# Fitting a minibinder to a response regulator

A tryptophan, with its broad indole ring, sits on a helix of our target, a response regulator receiver protein from Terriglobia. Around it lie leucines, polar and charged side chains, and a second tryptophan on another helix.

The target sequence: MAYITLLGLENDLAEQLTDVLGAQQHHVRITDSVDDAVRQGADIVFSTGDAPNYRELIRELASRAGDLAVVVVSRFPENSRWLDALELGAADYCGAPFEPVMMRWLVDSVMRRPRAAAA

The starting minibinder, 93 residues long: PTVRERIEEIFEGRASEQQISLLEDVYLKAREKESLRRAERYIRTIAALIKIRFEGSLIEEYGMTLEEIDEAFRRVVPVLLEFAREYFRRYRN

All structures here are computed, and their effects on binding are estimates that no experiment has checked. Each design is compared with the best so far, the working design. Replacements are always in the binder, and every residue mentioned with a number of 79 or higher is the target's.

## Along the target's Trp82 helix

Q: Binder Asp25 hydrogen-bonds to target Asn79. Would you expect Asp25Gln to destabilise the complex?

A: Yes, the complex is predicted to be less stable. Gln25 rests against Asn79 and Leu83 without that hydrogen bond, and binder Ser21 also loses one to Asn79. The longer side chain probably fits this polar spot poorly.

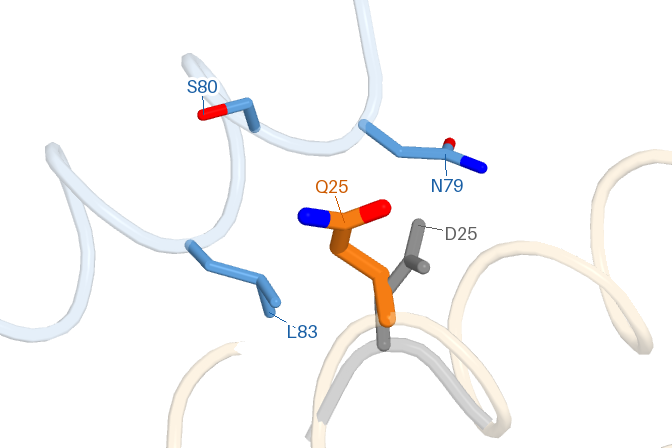
Asp25Gln near target Asn79 and Leu83, with the old side chain gray, the new one orange and target residues blue. Here and below, any dashes link polar atoms that lie close in one sampled model; a bond that most other predictions lack is treated as absent in the text.

Q: Asp25 bonds to Asn79, Tyr42 touches and hydrogen-bonds to Glu87, and Ser57 meets Trp105. How does Asp25Ser/Tyr42Phe/Ser57Met change affinity?

A: Predicted affinity rises, making this the working design. Ser25 keeps the Asn79 bond, Phe42 touches Leu83 and Glu87, and Met57 spans Met102 and Trp105. Binder Lys29 gains a hydrogen bond to Ser80. Extra nonpolar contact may explain the gain.

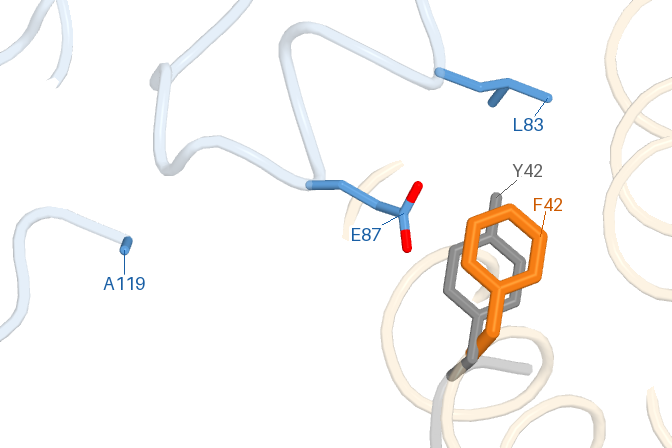
Tyr42Phe beside target Leu83 and Glu87.

Q: Leu22 nestles against Asn79, Trp82 and Leu83. Lys29 meets Ser80 and Leu83 and forms a salt bridge with Asp84, while Arg53 touches Trp82 and bridges to Asp92. Does Leu22Gln/Lys29Tyr/Arg53Val outperform the working design?

A: No, its modelled binding is weaker. Gln22 retains only Trp82, Tyr29 hydrogen-bonds to Asp84, and Val53 touches Asp92. Both salt bridges go, though binder Ile50 and Phe54 now reach Trp82. No single replacement can be blamed.

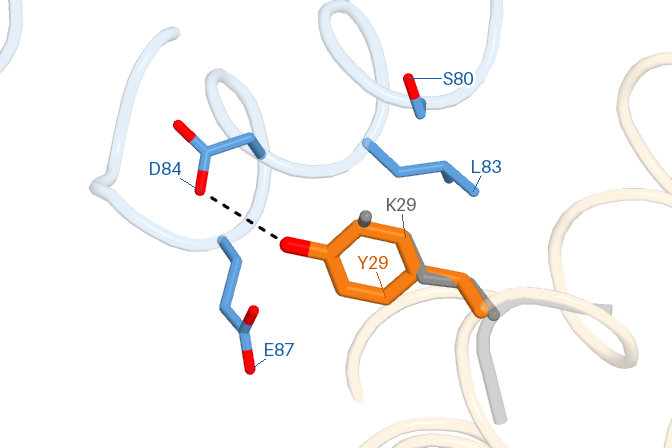
Lys29Tyr among target Ser80, Leu83 and Asp84.

Q: Lys29 pairs with Asp84, and Ile52 grazes Ser109. Does Lys29Glu/Ile52Val retain, exceed or fall short of the working design's binding?

A: It is predicted to fall short. Val52 gains a backbone hydrogen bond to Ser109 and touches Arg113 and Pro114, but Glu29 loses the salt bridge and the Ser80 bond. A negative charge near Asp84 is probably unwelcome.

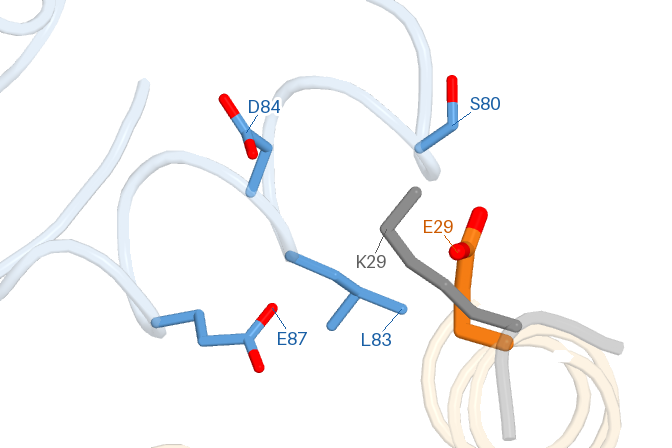
Lys29Glu with target Ser80, Asp84 and Glu87.

Q: Leu22 covers Asn79, Trp82 and Leu83, Ile52 brushes Ser109, and Arg53 pairs with Asp92. Can you tell whether Leu22Ile/Ile52Thr/Arg53Tyr damages the interface?

A: Yes, predicted binding suffers badly. Tyr53 spreads over Trp82, Leu86 and their neighbours and hydrogen-bonds to the backbone of Ala90 and Ala91, while Thr52 skims Arg113. However, Ile22 keeps only Trp82, and binder Phe42 leaves Leu83. Uncovering that leucine may outweigh the gains.

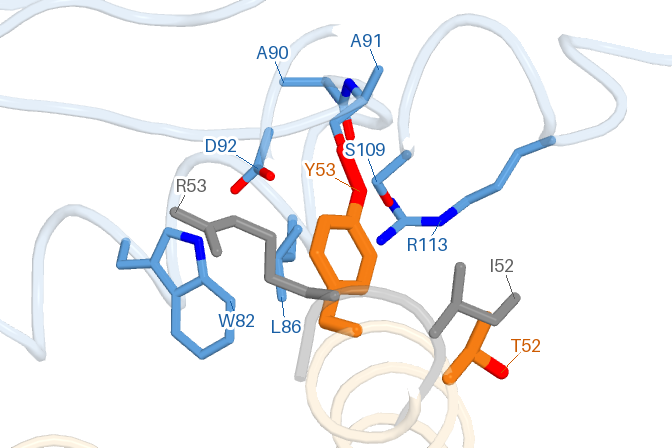
Arg53Tyr and Ile52Thr near target Trp82, Leu86, Asp92 and Arg113.

Q: Phe42 touches Leu83 and Glu87, and Met57 touches Met102 and Trp105. Would you expect Phe42Tyr/Met57Ser to destabilise the complex?

A: Yes, computed stability drops. Tyr42 keeps only Glu87, Ser57 keeps only Trp105, and binder Ile46 loses Leu86. Because Ser25 stays, this reversal suggests that the two nonpolar side chains help as a pair, without separating their shares.

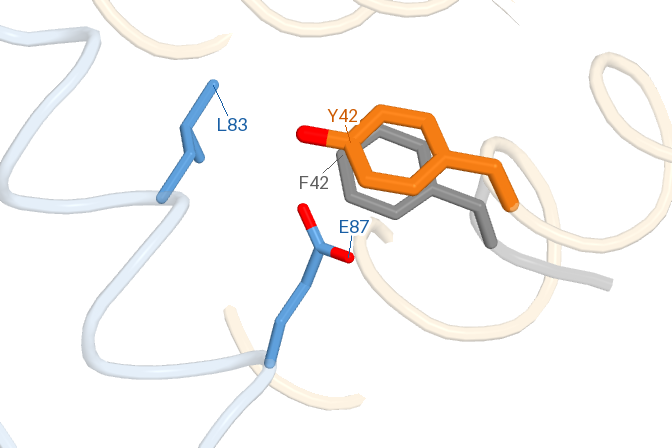
Phe42Tyr beside target Leu83 and Glu87.

## Around target Leu83, Asp84 and Asp92

Q: Leu22 and Lys29 share Leu83, Lys29 also bonds to Ser80 and Asp84, and Phe54 just reaches Trp82. How does Leu22Met/Lys29Phe/Phe54Trp change affinity?

A: Predicted affinity falls steeply. Met22 preserves leucine's contacts, but Phe29 cannot make lysine's polar bonds, and Trp54 finds no lasting partner. Lost charge pairing and added bulk may both contribute.

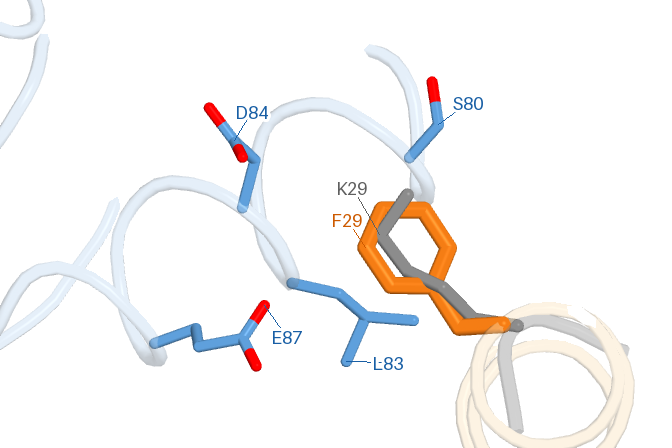
Lys29Phe among target Ser80, Leu83 and Asp84.

Q: Lys33, in a binder loop, forms a salt bridge with Glu87, while Arg53 bridges to Asp92 and touches Trp82. Does Lys33Gly/Arg53Val outperform the working design?

A: Yes, it is predicted to bind better and becomes the working design. Gly33 makes no steady contact, Val53 touches Asp92, and Phe54 settles against Trp82. Lys29 loses its Ser80 bond, and Phe42 loses Leu83. The surrendered salt bridges may be worth little in competition with water, and the smaller valine may leave room for the aromatic rings to meet.

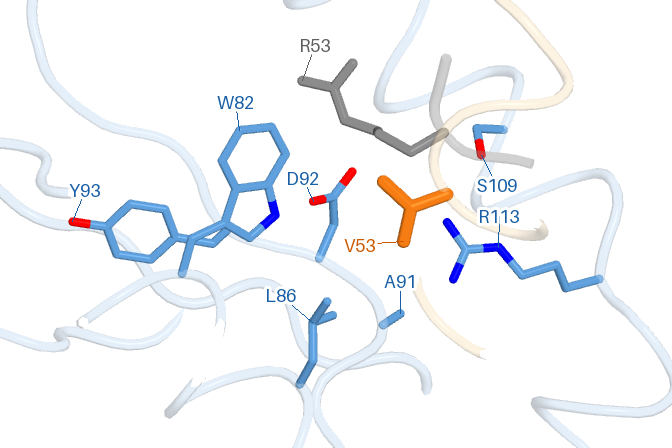
Arg53Val near target Trp82, Leu86 and Asp92.

Q: Ser21 hydrogen-bonds to Asn79, and Lys29 lies across Leu83 to pair with Asp84. Does Ser21Tyr/Lys29His retain, exceed or fall short of the working design's binding?

A: It falls far short in the prediction. Its placement is too uncertain to read contacts from, though removing both polar anchors is a plausible cause.

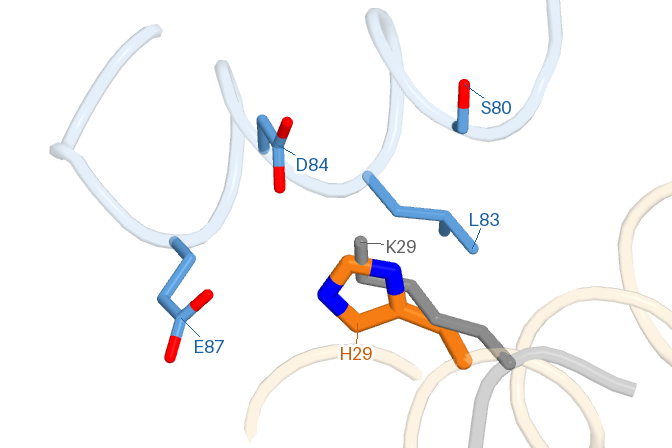
Lys29His with target Leu83 and Asp84.

Q: Leu22 covers Asn79, Trp82 and Leu83, Ser25 bonds to Asn79, and Ile52 grazes Ser109 and Arg113. Can you tell whether Leu22Gly/Ser25Gly/Ile52Phe damages the interface?

A: Yes, modelled binding is much weaker. The binder shifts, all three new residues make only glancing contact, Ser21 loses its Asn79 bonds, and Lys29 leaves Leu83. The glycines remove packing surface and probably loosen the binder's second helix.

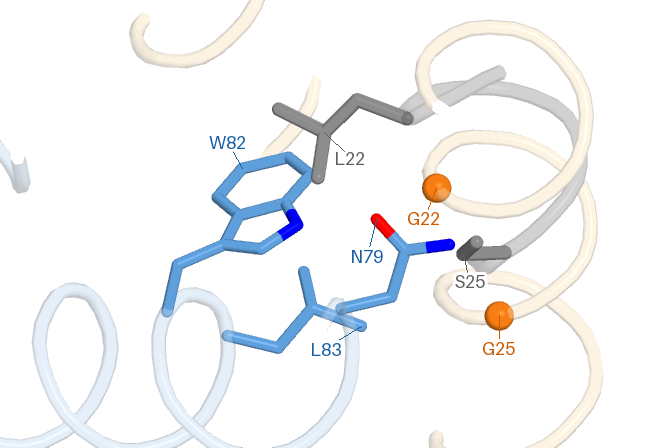
Leu22Gly and Ser25Gly opposite target Asn79, Trp82 and Leu83.

## Along the target's Trp105 helix

Q: Gly56, on the binder's third helix, scarcely reaches Arg112. Would you expect Gly56Leu to destabilise the complex?

A: No, the complex is predicted to be more stable, and this becomes the working design. Leu56 lies against Trp105, Asp108, Ser109 and Arg112. This lone replacement earns the credit, probably by filling empty space and perhaps by steadying the helix. Even charged residues offer carbon atoms for a leucine to lean on.

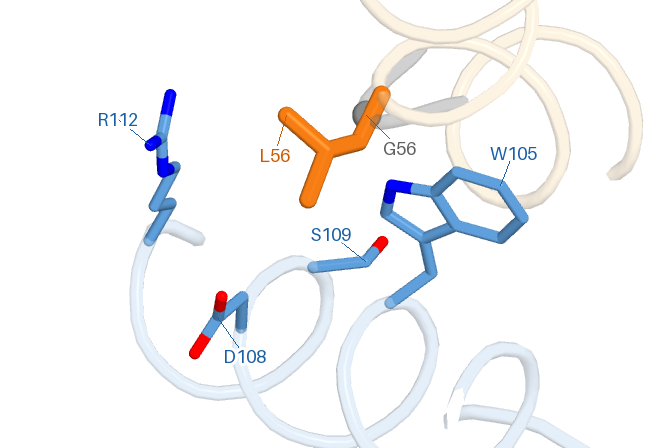
Gly56Leu among target Trp105, Asp108, Ser109 and Arg112.

Q: Ile46 touches Leu83 and Leu86, Leu56 sits between Trp105 and Arg112, and Glu60 brushes Trp105. How does Ile46Phe/Leu56Met/Glu60Asp change affinity?

A: Expected affinity drops sharply. Phe46 adds Glu87 as Phe42 loses it, and Asp60 meets Trp105, but Met56 gives up Trp105 and Asp108. Branched leucine may fill that space better than flexible methionine, although the other replacements could also be costly.

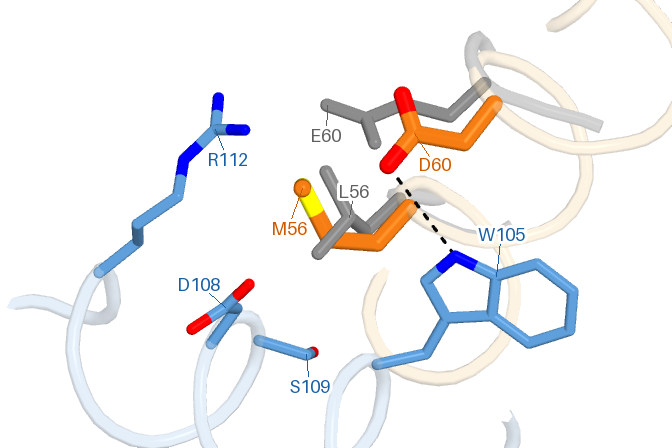
Leu56Met and Glu60Asp near target Trp105, Asp108 and Arg112.

## Across both target tryptophans

Q: Phe54 rests on Trp82, and Glu60 skims Trp105. Does Phe54Trp/Glu60Asp outperform the working design?

A: No, it is predicted to bind far worse. Asp60 contacts Trp105 and Ile46 gains Glu87, but Trp54 hardly meets Trp82, and Val53 loses Leu86. The larger ring may not fit where phenylalanine does, and a cost from Asp60 cannot be excluded.

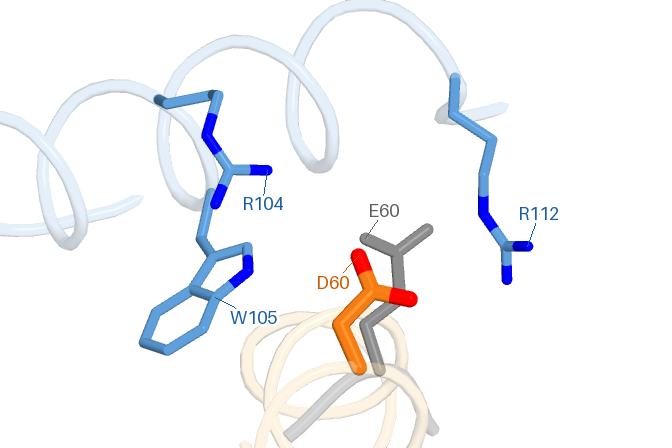
Glu60Asp with target Arg104, Trp105 and Arg112.

Q: Arg14 has no lasting target contact, Lys29 pairs with Asp84, and Phe54 touches Trp82. Does Arg14Lys/Lys29Gln/Phe54Tyr retain, exceed or fall short of the working design's binding?

A: Computed binding falls far short, with no reliable bound arrangement to explain why. Glutamine's missing charge and tyrosine's added hydroxyl are both suspects.

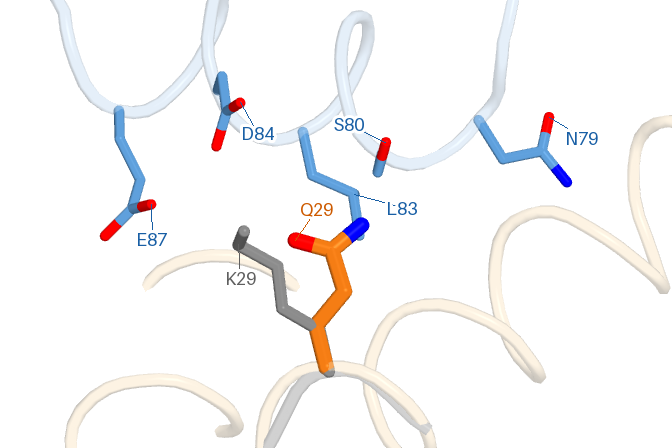
Lys29Gln, laid onto the earlier design's pose, near target Leu83 and Asp84.

Q: Gln18 touches Trp82, while Leu22 spans Asn79, Trp82 and Leu83. Can you tell whether Gln18Met/Leu22Val damages the interface?

A: Yes, binding is expected to suffer greatly. Met18 and Val22 both touch Trp82, but valine misses Asn79 and Leu83. Although other binder residues pick up Leu83, Val53 loses Asp92 and Met57 loses Trp105. Valine may be too short to seat the binder as leucine does.

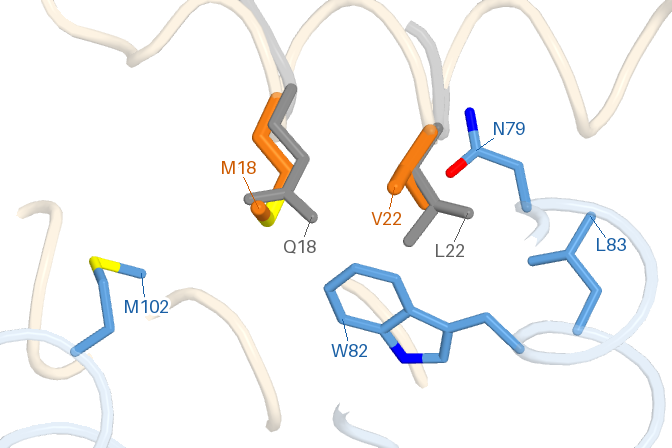
Leu22Val and Gln18Met near target Asn79, Trp82 and Leu83.

Q: Phe42 meets Glu87, Phe54 meets Trp82, and Met57 spans Met102 and Trp105. Would you expect Phe42Met/Phe54Gln/Met57Ala to destabilise the complex?

A: Yes, predicted stability is much lower, and the binder cannot be placed with confidence. Stripping nonpolar surface from its third helix is a reasonable guess at the cause.

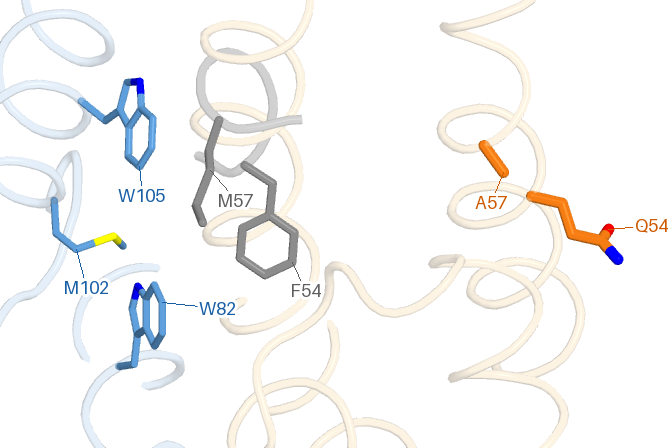
Phe54Gln and Met57Ala, laid onto the earlier design's pose, with target Trp82, Met102 and Trp105.

## The whole interface

The best design carries Asp25Ser/Lys33Gly/Tyr42Phe/Arg53Val/Gly56Leu/Ser57Met. Its interface is confidently modelled, and it is predicted to bind far better than the start.

Its sequence: PTVRERIEEIFEGRASEQQISLLESVYLKAREGESLRRAERFIRTIAALIKIVFELMLIEEYGMTLEEIDEAFRRVVPVLLEFAREYFRRYRN

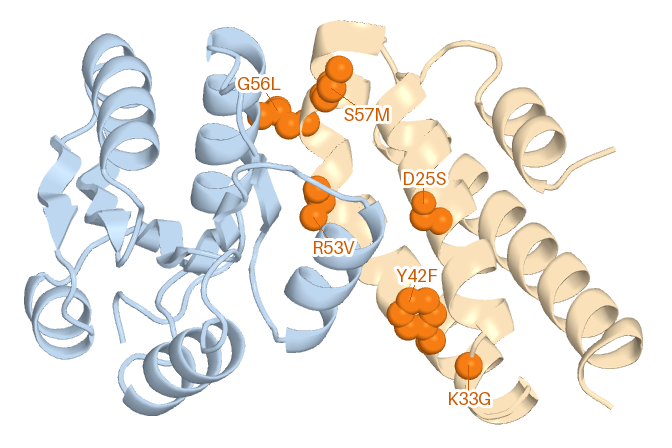
The final complex, with the target pale blue, the binder pale orange and side chains that differ from the start as orange spheres.

On the binder's second helix, the predictions favor small hydrogen-bonding side chains, Ser21 and Ser25, beside target Asn79. They also favor Leu22 across Trp82 and Leu83, and a positive Lys29 facing Asp84. Every design replacing Leu22 or Lys29 fares worse, though always alongside other replacements.

On the third helix, they favor a nonpolar face: Phe42 by Glu87, Ile46, Leu49 and a compact Val53 around Leu86, Phe54 on Trp82, and Leu56 and Met57 against Trp105. Leu56 has the most direct support.

They argue against glutamine at binder position 25, glycines in the second helix, losing the positive charge at 29, and larger or more polar side chains at 54. Overall, the models favor close coverage of the target's tryptophans and leucines, edged by a few well-placed polar bonds.